Reshaping an antibody against the sulfurtransferase GlpE

The starting design was an antibody Fv set against GlpE, a bacterial thiosulfate sulfurtransferase. Every structure here is a computer model, and every binding outcome is a prediction drawn from those models rather than a measurement.

Target: MSTFKHLSVDQAQQLLQDDNCQIVDIRDQQSYSLNHIEGATHLHNENVAGFVDAADKNAPLIVYCYHGNSSQGAAQYFANQGFAEVYSMDGGFEQWRQLYPSVSDN

Starting design: VH: QVQLLESGAVLARPGTSVKISCKASGFTFGEYGMHWVKQRPGQGLEWIGGNINLIFPAMYDPKFQGRVTITADTSTSTVFMELSSLRSEDTAVYYCARDAESSLDYWGQGTLVTVSS VL: DIQMTQSPSSLSASVGDRVTITCKASQDIRYDLSWYQQKPEKAPKSLIYYTDRLEDGVPSRFSGSGSGTDYTLTISSLQPEDFATYYCLQDYNIPLTFGGGTKVEIK

Structure prediction before any mutation:
Amino acid sequence: MSTFKHLSVDQAQQLLQDDNCQIVDIRDQQSYSLNHIEGATHLHNENVAGFVDAADKNAPLIVYCYHGNSSQGAAQYFANQGFAEVYSMDGGFEQWRQLYPSVSDN
Amino acid sequence: QVQLLESGAVLARPGTSVKISCKASGFTFGEYGMHWVKQRPGQGLEWIGGNINLIFPAMYDPKFQGRVTITADTSTSTVFMELSSLRSEDTAVYYCARDAESSLDYWGQGTLVTVSS
Amino acid sequence: DIQMTQSPSSLSASVGDRVTITCKASQDIRYDLSWYQQKPEKAPKSLIYYTDRLEDGVPSRFSGSGSGTDYTLTISSLQPEDFATYYCLQDYNIPLTFGGGTKVEIK
């Protein structure tokens, strides 16, 4: 059955060592601009369809939000769109930033 | 301060539909998921479904799949729940609740839906 | 679906008693458990999130603990305003599921 998997922050850090891994941030624009995981694409109303159309659906996809709850619905949405390997990151960005580096658009 | 104000009580006949609303204020609508929770008289709480981040479709408990539709209107900061093919066991109080990603931290006052044969 | 088994379904206690309520999940829920208090004819009120984090304004006599499948709400010294029904909720997997509730009554 096409569904998403849970991923810990530590597991996400390890998976991101793979050049092929995709990562998306579904938080609001201000939060993303202030601080986000390096390499994360910010998804919003205007670009989510384009992302789905352009993405390599066979590559791993990590979805994260603030705390790891709303990313589960988003991850299931991507699984339904044909992404073969989709993860929701437990703890979200709030847990990530306490353990690992992050970047800012400034 | 956060407020969730639900629409008024409804009396409905079996086999019909009901649409109830939840107007949010005191926070940025769209940054939080909104959920609907059912409680039958004298019974426990039951999750119906949620509008997880307004970019993505709502998700539902399979028990309600096909009978329930959750929608939102960002211009009025209002979430709706429509329940179709009403049965007597749908008689319940329906709560909307805000998802703070770790809990349902604010709740509406509840909407009583009565389905009478 | 993750089943949440909450016990006891009801209990009688006196003011000042220590009260313990448990929820057992049918699988590991990785601390994604919250607790709610509901008084008659009122909406539920969030007490604890992520196993052991108190919501703002919740008295320190409330505490949560647990891991894996086993989670506990403790009221260290029951007060008159604590007579209510308590529910746990897991939000690890969709569908979200509540425990069956625990009614705490005055002895």

Antibody residues are marked HC (heavy chain) or LC (light chain) and numbered sequentially along each chain. Unmarked residues belong to GlpE.

In CDR-H2, HC F56 lay against I26 and the helical residues A74, Y77 and F78, flanked by HC I55, HC P57 and HC M59. HC E101 in CDR-H3 hydrogen-bonded to N69, S70 and the backbone of H67, while CDR-L3 bonded to H6, N69 and Q72. Each mutant was built on, and compared with, the best design so far, called the reference.

1. HC F56M/E101N and LC R30Y replaced the ring beside A74 and Y77, the glutamate bonded near H67, and a CDR-L1 arginine that grazed D90. The combination was computed to be strongly unfavorable. No reliable binding pose emerged, perhaps because two well-connected residues changed at once.

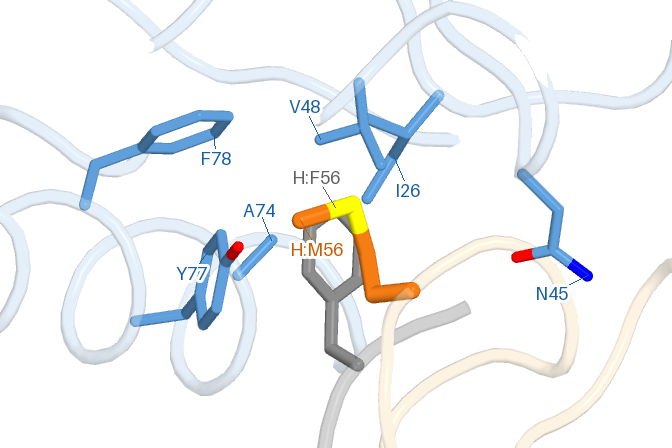
HC F56M near I26, A74, Y77 and F78, with the old side chain gray, the new one orange and target residues blue. The close-ups each come from a single predicted structure, whose polar contacts are dashed; the text goes by what most predictions agree on, which may be fewer bonds.

2. Before HC I52H and LC Y50I/N93H, HC I52 rested on S70, LC Y50 had no steady partner, and LC N93 bonded to H6. This mutant was expected to enhance affinity greatly and became the reference. HC H52 lay against both N69 and S70, and LC H93 bonded to H6 and D90 while packing on H6. LC I50 stayed unengaged, but LC D32 gained a bond to N69. Histidine's ability to both pack and hydrogen-bond may suit these polar surfaces, though no substitution was tested alone.

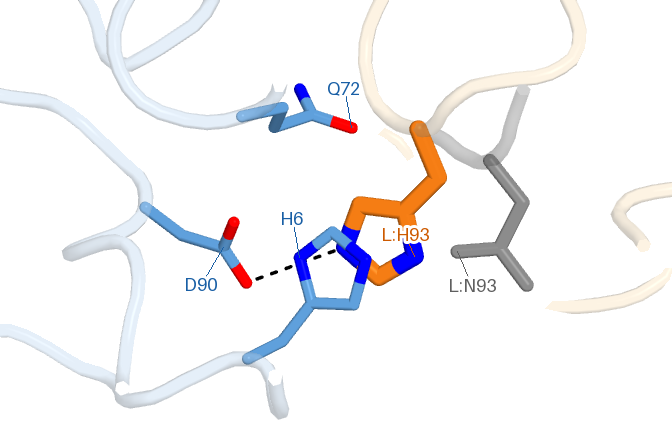
LC N93H with H6, Q72 and D90.

3. HC N53D put a charge on a CDR-H2 residue that only brushed I26 and S70. It was computed to be favorable and was kept. The aspartate merely skimmed S70, so direct contacts do not explain the gain.

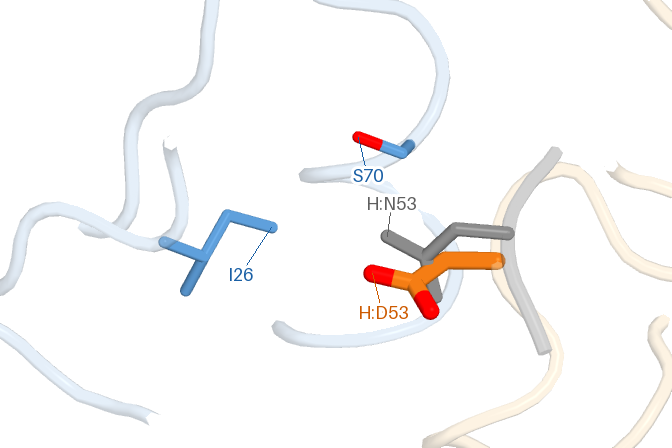
HC N53D beside I26 and S70.

4. HC F56L and LC R30K/H93Y/I94K altered the ring on I26, A74 and Y77, along with light-chain contacts to Q95, H6, D90 and Q72. A large reduction in affinity was expected. The model found no convincing pose, and blame could lie with either chain.

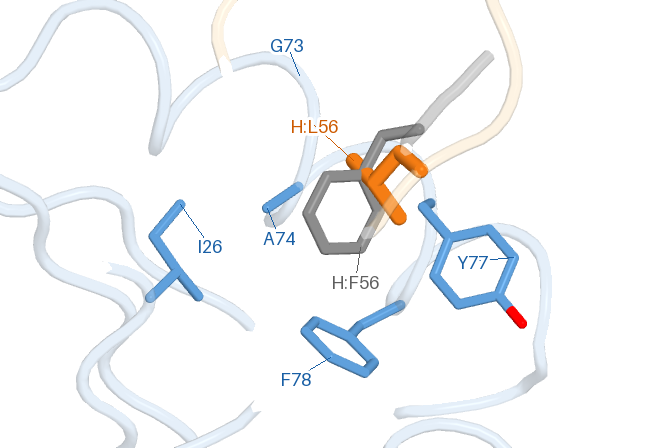
HC F56L among I26, G73, A74, Y77 and F78.

5. HC I55L reshaped a side chain touching N45, while LC I50Y restored the original tyrosine at an idle CDR-L2 position. The pair was expected to enhance affinity, and both were carried forward. HC L55 reached H44 as well as N45, and LC Y50 lightly met H67. Leucine's different branching may fit that target loop better, although the tyrosine could also have contributed.

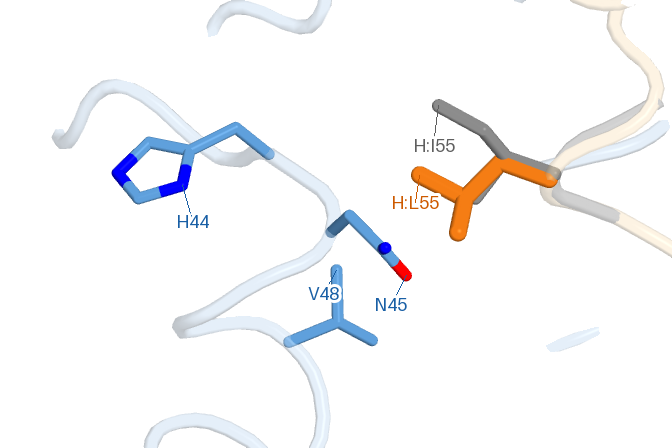
HC I55L near H44, N45 and V48.

6. HC F56W/P57V and LC Y50F changed the two residues lying on Y77 and removed the hydroxyl from the tyrosine near H67. The computed effect was highly unfavorable, with no dependable pose. A bulkier ring next to a lost proline may have disturbed CDR-H2.

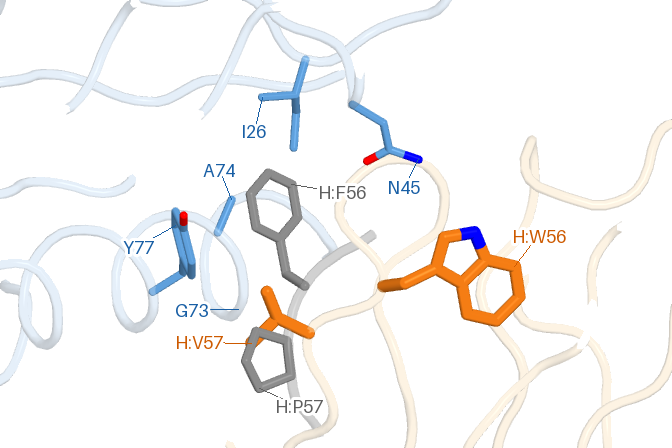
HC F56W/P57V with I26, G73, A74 and Y77.

7. HC F56L returned, now with LC Y50K, replacing the ring on I26, A74 and Y77 and the one grazing H67. Affinity was expected to fall sharply, and the complex could not be placed with confidence. Leucine may be a poor substitute for a flat ring, but the lysine's effect was not separated.

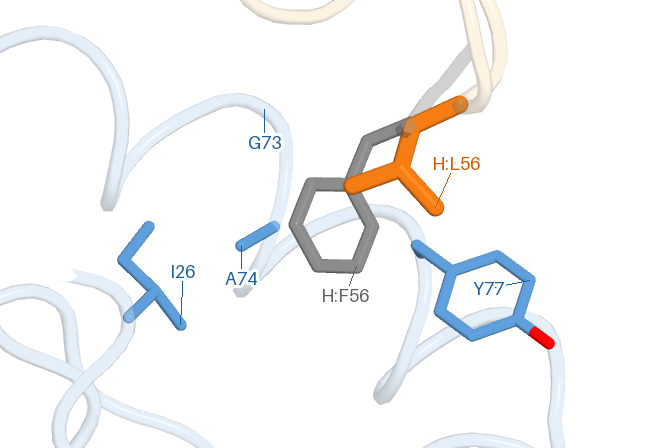
HC F56L overlaid on the reference pose near I26, G73, A74 and Y77.

8. HC L55E/S102R introduced charges where leucine packed against H44 and N45 and a CDR-H3 serine bonded to N69. This was computed to be unfavorable. HC E55 kept only N45, HC R102 leaned on H67 without the serine's bond, and HC F56 lost I26. The new packing apparently did not repay those losses.

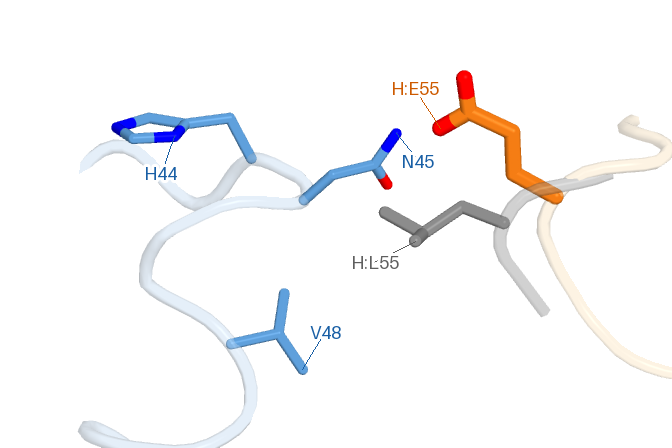
HC L55E beside H44, N45 and V48.

9. HC F56E alone put an acid in place of the ring contacting I26, A74 and Y77. It was expected to reduce affinity severely, and no credible pose remained. Pressing a carboxylate onto this largely nonpolar patch probably costs both hydration and packing.

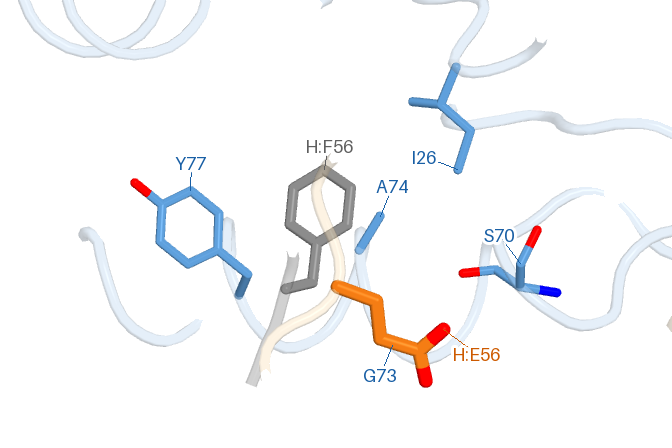
HC F56E among I26, S70, G73, A74 and Y77.

10. HC L54P/F56Y/S102D and LC R30L changed a leucine without steady contacts, the ring on I26, A74 and Y77, the serine bonded to N69, and the arginine by then bonded to Q95. The set was computed to be favorable and became the reference. HC Y56 kept A74 and Y77, HC D102 bonded to H67, and LC L30 only skirted G91 and Q95. HC E101 regained packing on Y66, and LC D91 gained a bond to N69. The new polar contacts may have helped, and HC P54, still without a partner, may have stiffened its loop.

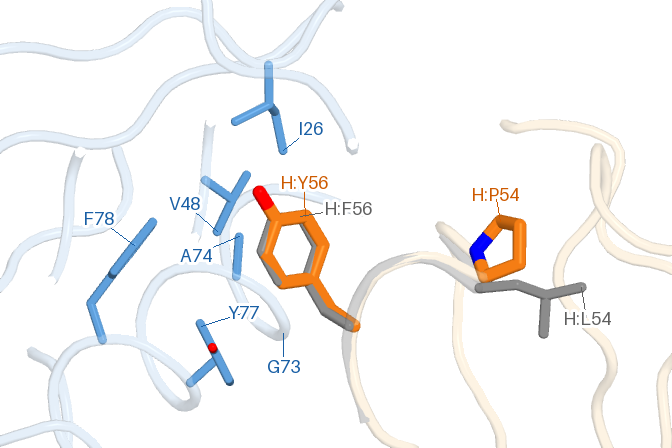
HC F56Y/L54P with I26, A74, Y77 and F78.

11. HC D53E/Y56W/D102Y and LC D91E enlarged the residues that grazed I26 and S70, packed on A74 and Y77, bonded to H67, and bonded to N69, respectively. The mutant was expected to reduce affinity. HC W56 spread across I26, G73, A74, Y77 and F78, and HC E53 met S70, but HC Y102 and LC E91 lost their predecessors' hydrogen bonds. Tryptophan could therefore fit, though wider packing seemingly did not offset the other changes.

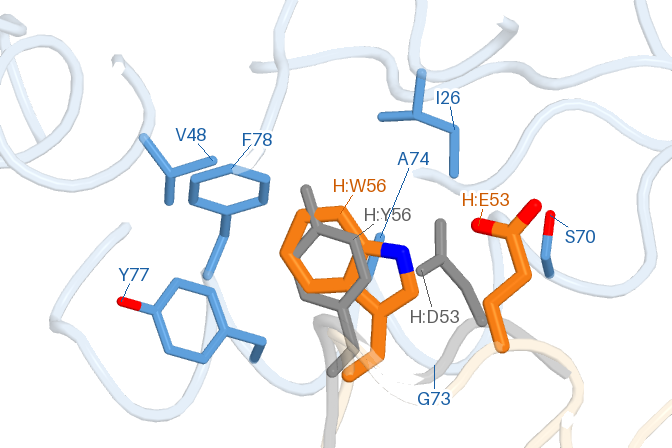
HC Y56W/D53E near I26, S70, A74, Y77 and F78.

12. HC Y56F removed just the hydroxyl from the ring on A74 and Y77. Predicted affinity was essentially unchanged, so the tyrosine stayed. Phenylalanine held both contacts and recovered I26. The ring seems to be what matters, suggesting that mutant 10 owed its gain to its other substitutions.

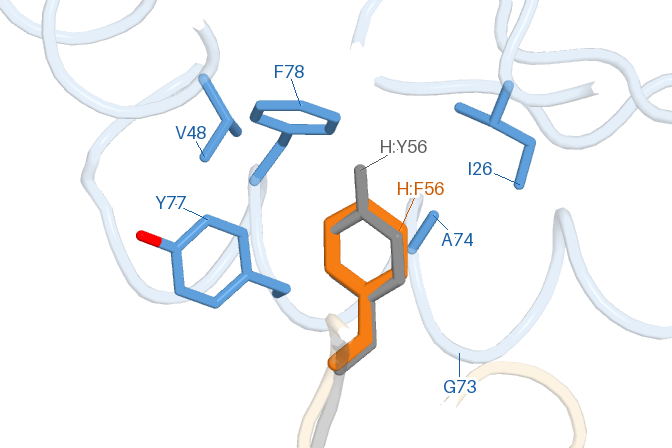
HC Y56F with I26, A74, Y77 and F78.

13. HC D53E, this time alone, added one methylene to the aspartate at the edge of I26 and S70. It was computed to be strongly unfavorable. The glutamate brushed N45 instead, HC L55 lost N45, HC E101 lost Y66, and LC D32 lost its bond to N69, although some new packing appeared. The longer chain may have shifted how the antibody sat. Mutant 11 carried it at a smaller cost, so context appears to matter.

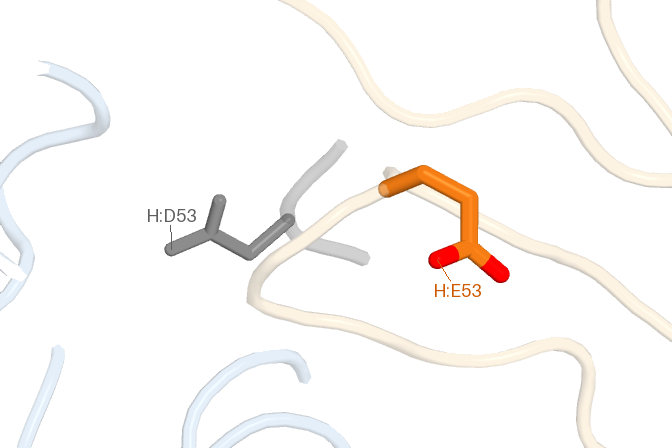
HC D53E, with the reference binder overlaid on the mutant's pose and no target residue close enough to draw.

14. HC L55K/Y56L and LC L30H replaced the leucine on H44 and N45, the ring on A74 and Y77, and the leucine near G91 and Q95. A steep reduction in affinity was expected. LC H30 bonded to Q95, but HC K55 lost H44, and HC L56 touched only G73 and A74. HC P57 also left Y77, and LC D91 lost a bond to N69. Weaker CDR-H2 packing is a plausible cause.

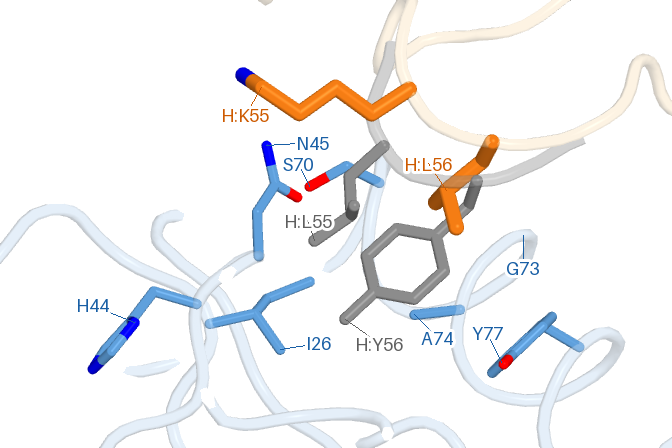
HC Y56L/L55K near H44, N45, G73, A74 and Y77.

15. HC Y56N and LC D32S/D91N/I94P changed the ring on A74 and Y77, both aspartates bonded to N69, and an isoleucine whose backbone bonded to Q72. The computed result was very unfavorable, leaving no trustworthy pose. Proline lacks a backbone NH and asparagine offers little nonpolar surface, so both chains may have lost their hold.

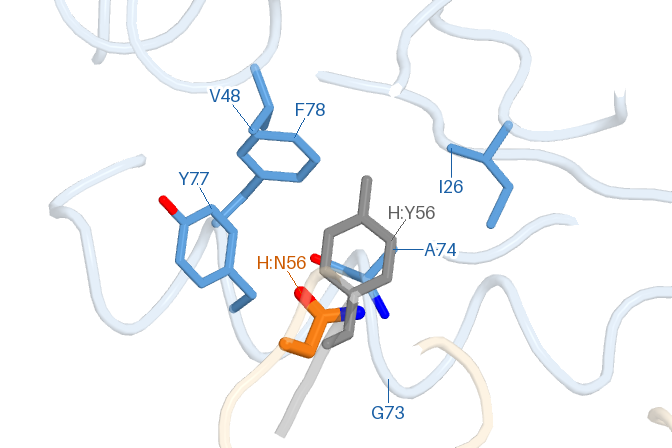
HC Y56N among I26, A74, Y77 and F78.

16. LC H93T shortened the residue that packed against and bonded to H6 and D90. This single substitution was expected to reduce affinity substantially. Threonine bonded to H6 and Q72 but lost the packing and the link to D90, and LC D91 lost its backbone bond to N69. LC Y92 picked up a bond to D90, which apparently could not replace histidine's reach and flat surface.

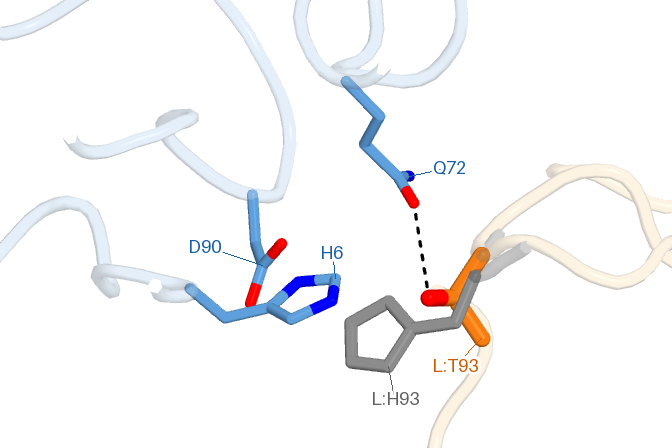
LC H93T beside H6, Q72 and D90.

17. HC Y56D and LC Y50V removed the rings resting on A74 and Y77 and on H67. The pair was computed to be deeply unfavorable, and the modeled pose was unreliable. As in mutant 9, an acid facing the nonpolar patch was the likely problem, though the valine may have added to it.

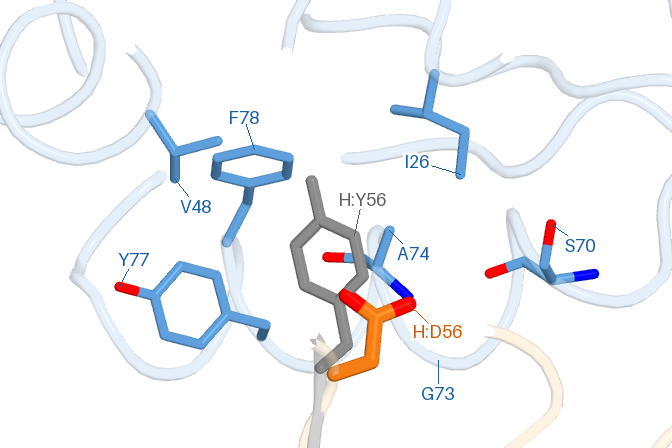
HC Y56D overlaid on the reference pose near I26, A74, Y77 and F78.

The best design was mutant 10, carrying HC I52H/N53D/L54P/I55L/F56Y/S102D and LC R30L/N93H. Its interface was confidently modeled, and it was expected to enhance affinity greatly over the start.

Final design: VH: QVQLLESGAVLARPGTSVKISCKASGFTFGEYGMHWVKQRPGQGLEWIGGNHDPLYPAMYDPKFQGRVTITADTSTSTVFMELSSLRSEDTAVYYCARDAEDSLDYWGQGTLVTVSS VL: DIQMTQSPSSLSASVGDRVTITCKASQDILYDLSWYQQKPEKAPKSLIYYTDRLEDGVPSRFSGSGSGTDYTLTISSLQPEDFATYYCLQDYHIPLTFGGGTKVEIK

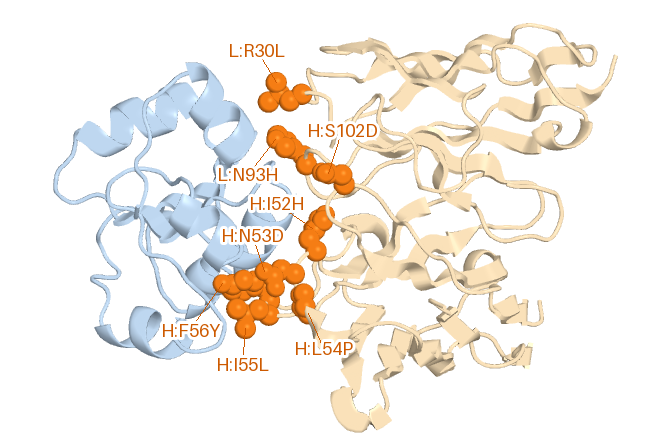
The final complex, with GlpE pale blue, the antibody pale orange and side chains that differ from the start as orange spheres.

The predictions favor an aromatic ring at HC 56 against A74 and Y77, with phenylalanine and tyrosine about equal. They also favor histidine at LC 93 to bridge H6 and D90, and aspartate at HC 53 over asparagine or glutamate. These preferences have the support of single substitutions.

Less certainly, the models favor histidine at HC 52 on N69 and S70, leucine at HC 55 on H44 and N45, and tyrosine at LC 50 on H67. Short acids suit the neighboring polar surface, with HC D102 bonding to H67 and LC D32 and LC D91 to N69. HC P57 on Y77, HC E101 on Y66 and the CDR-L3 backbone bonds to Q72 appear worth preserving.

The changes to avoid, by these predictions, are an acid or other nonaromatic residue at HC 56, a longer acid at HC 53, threonine at LC 93 and, more tentatively, a charge at HC 55.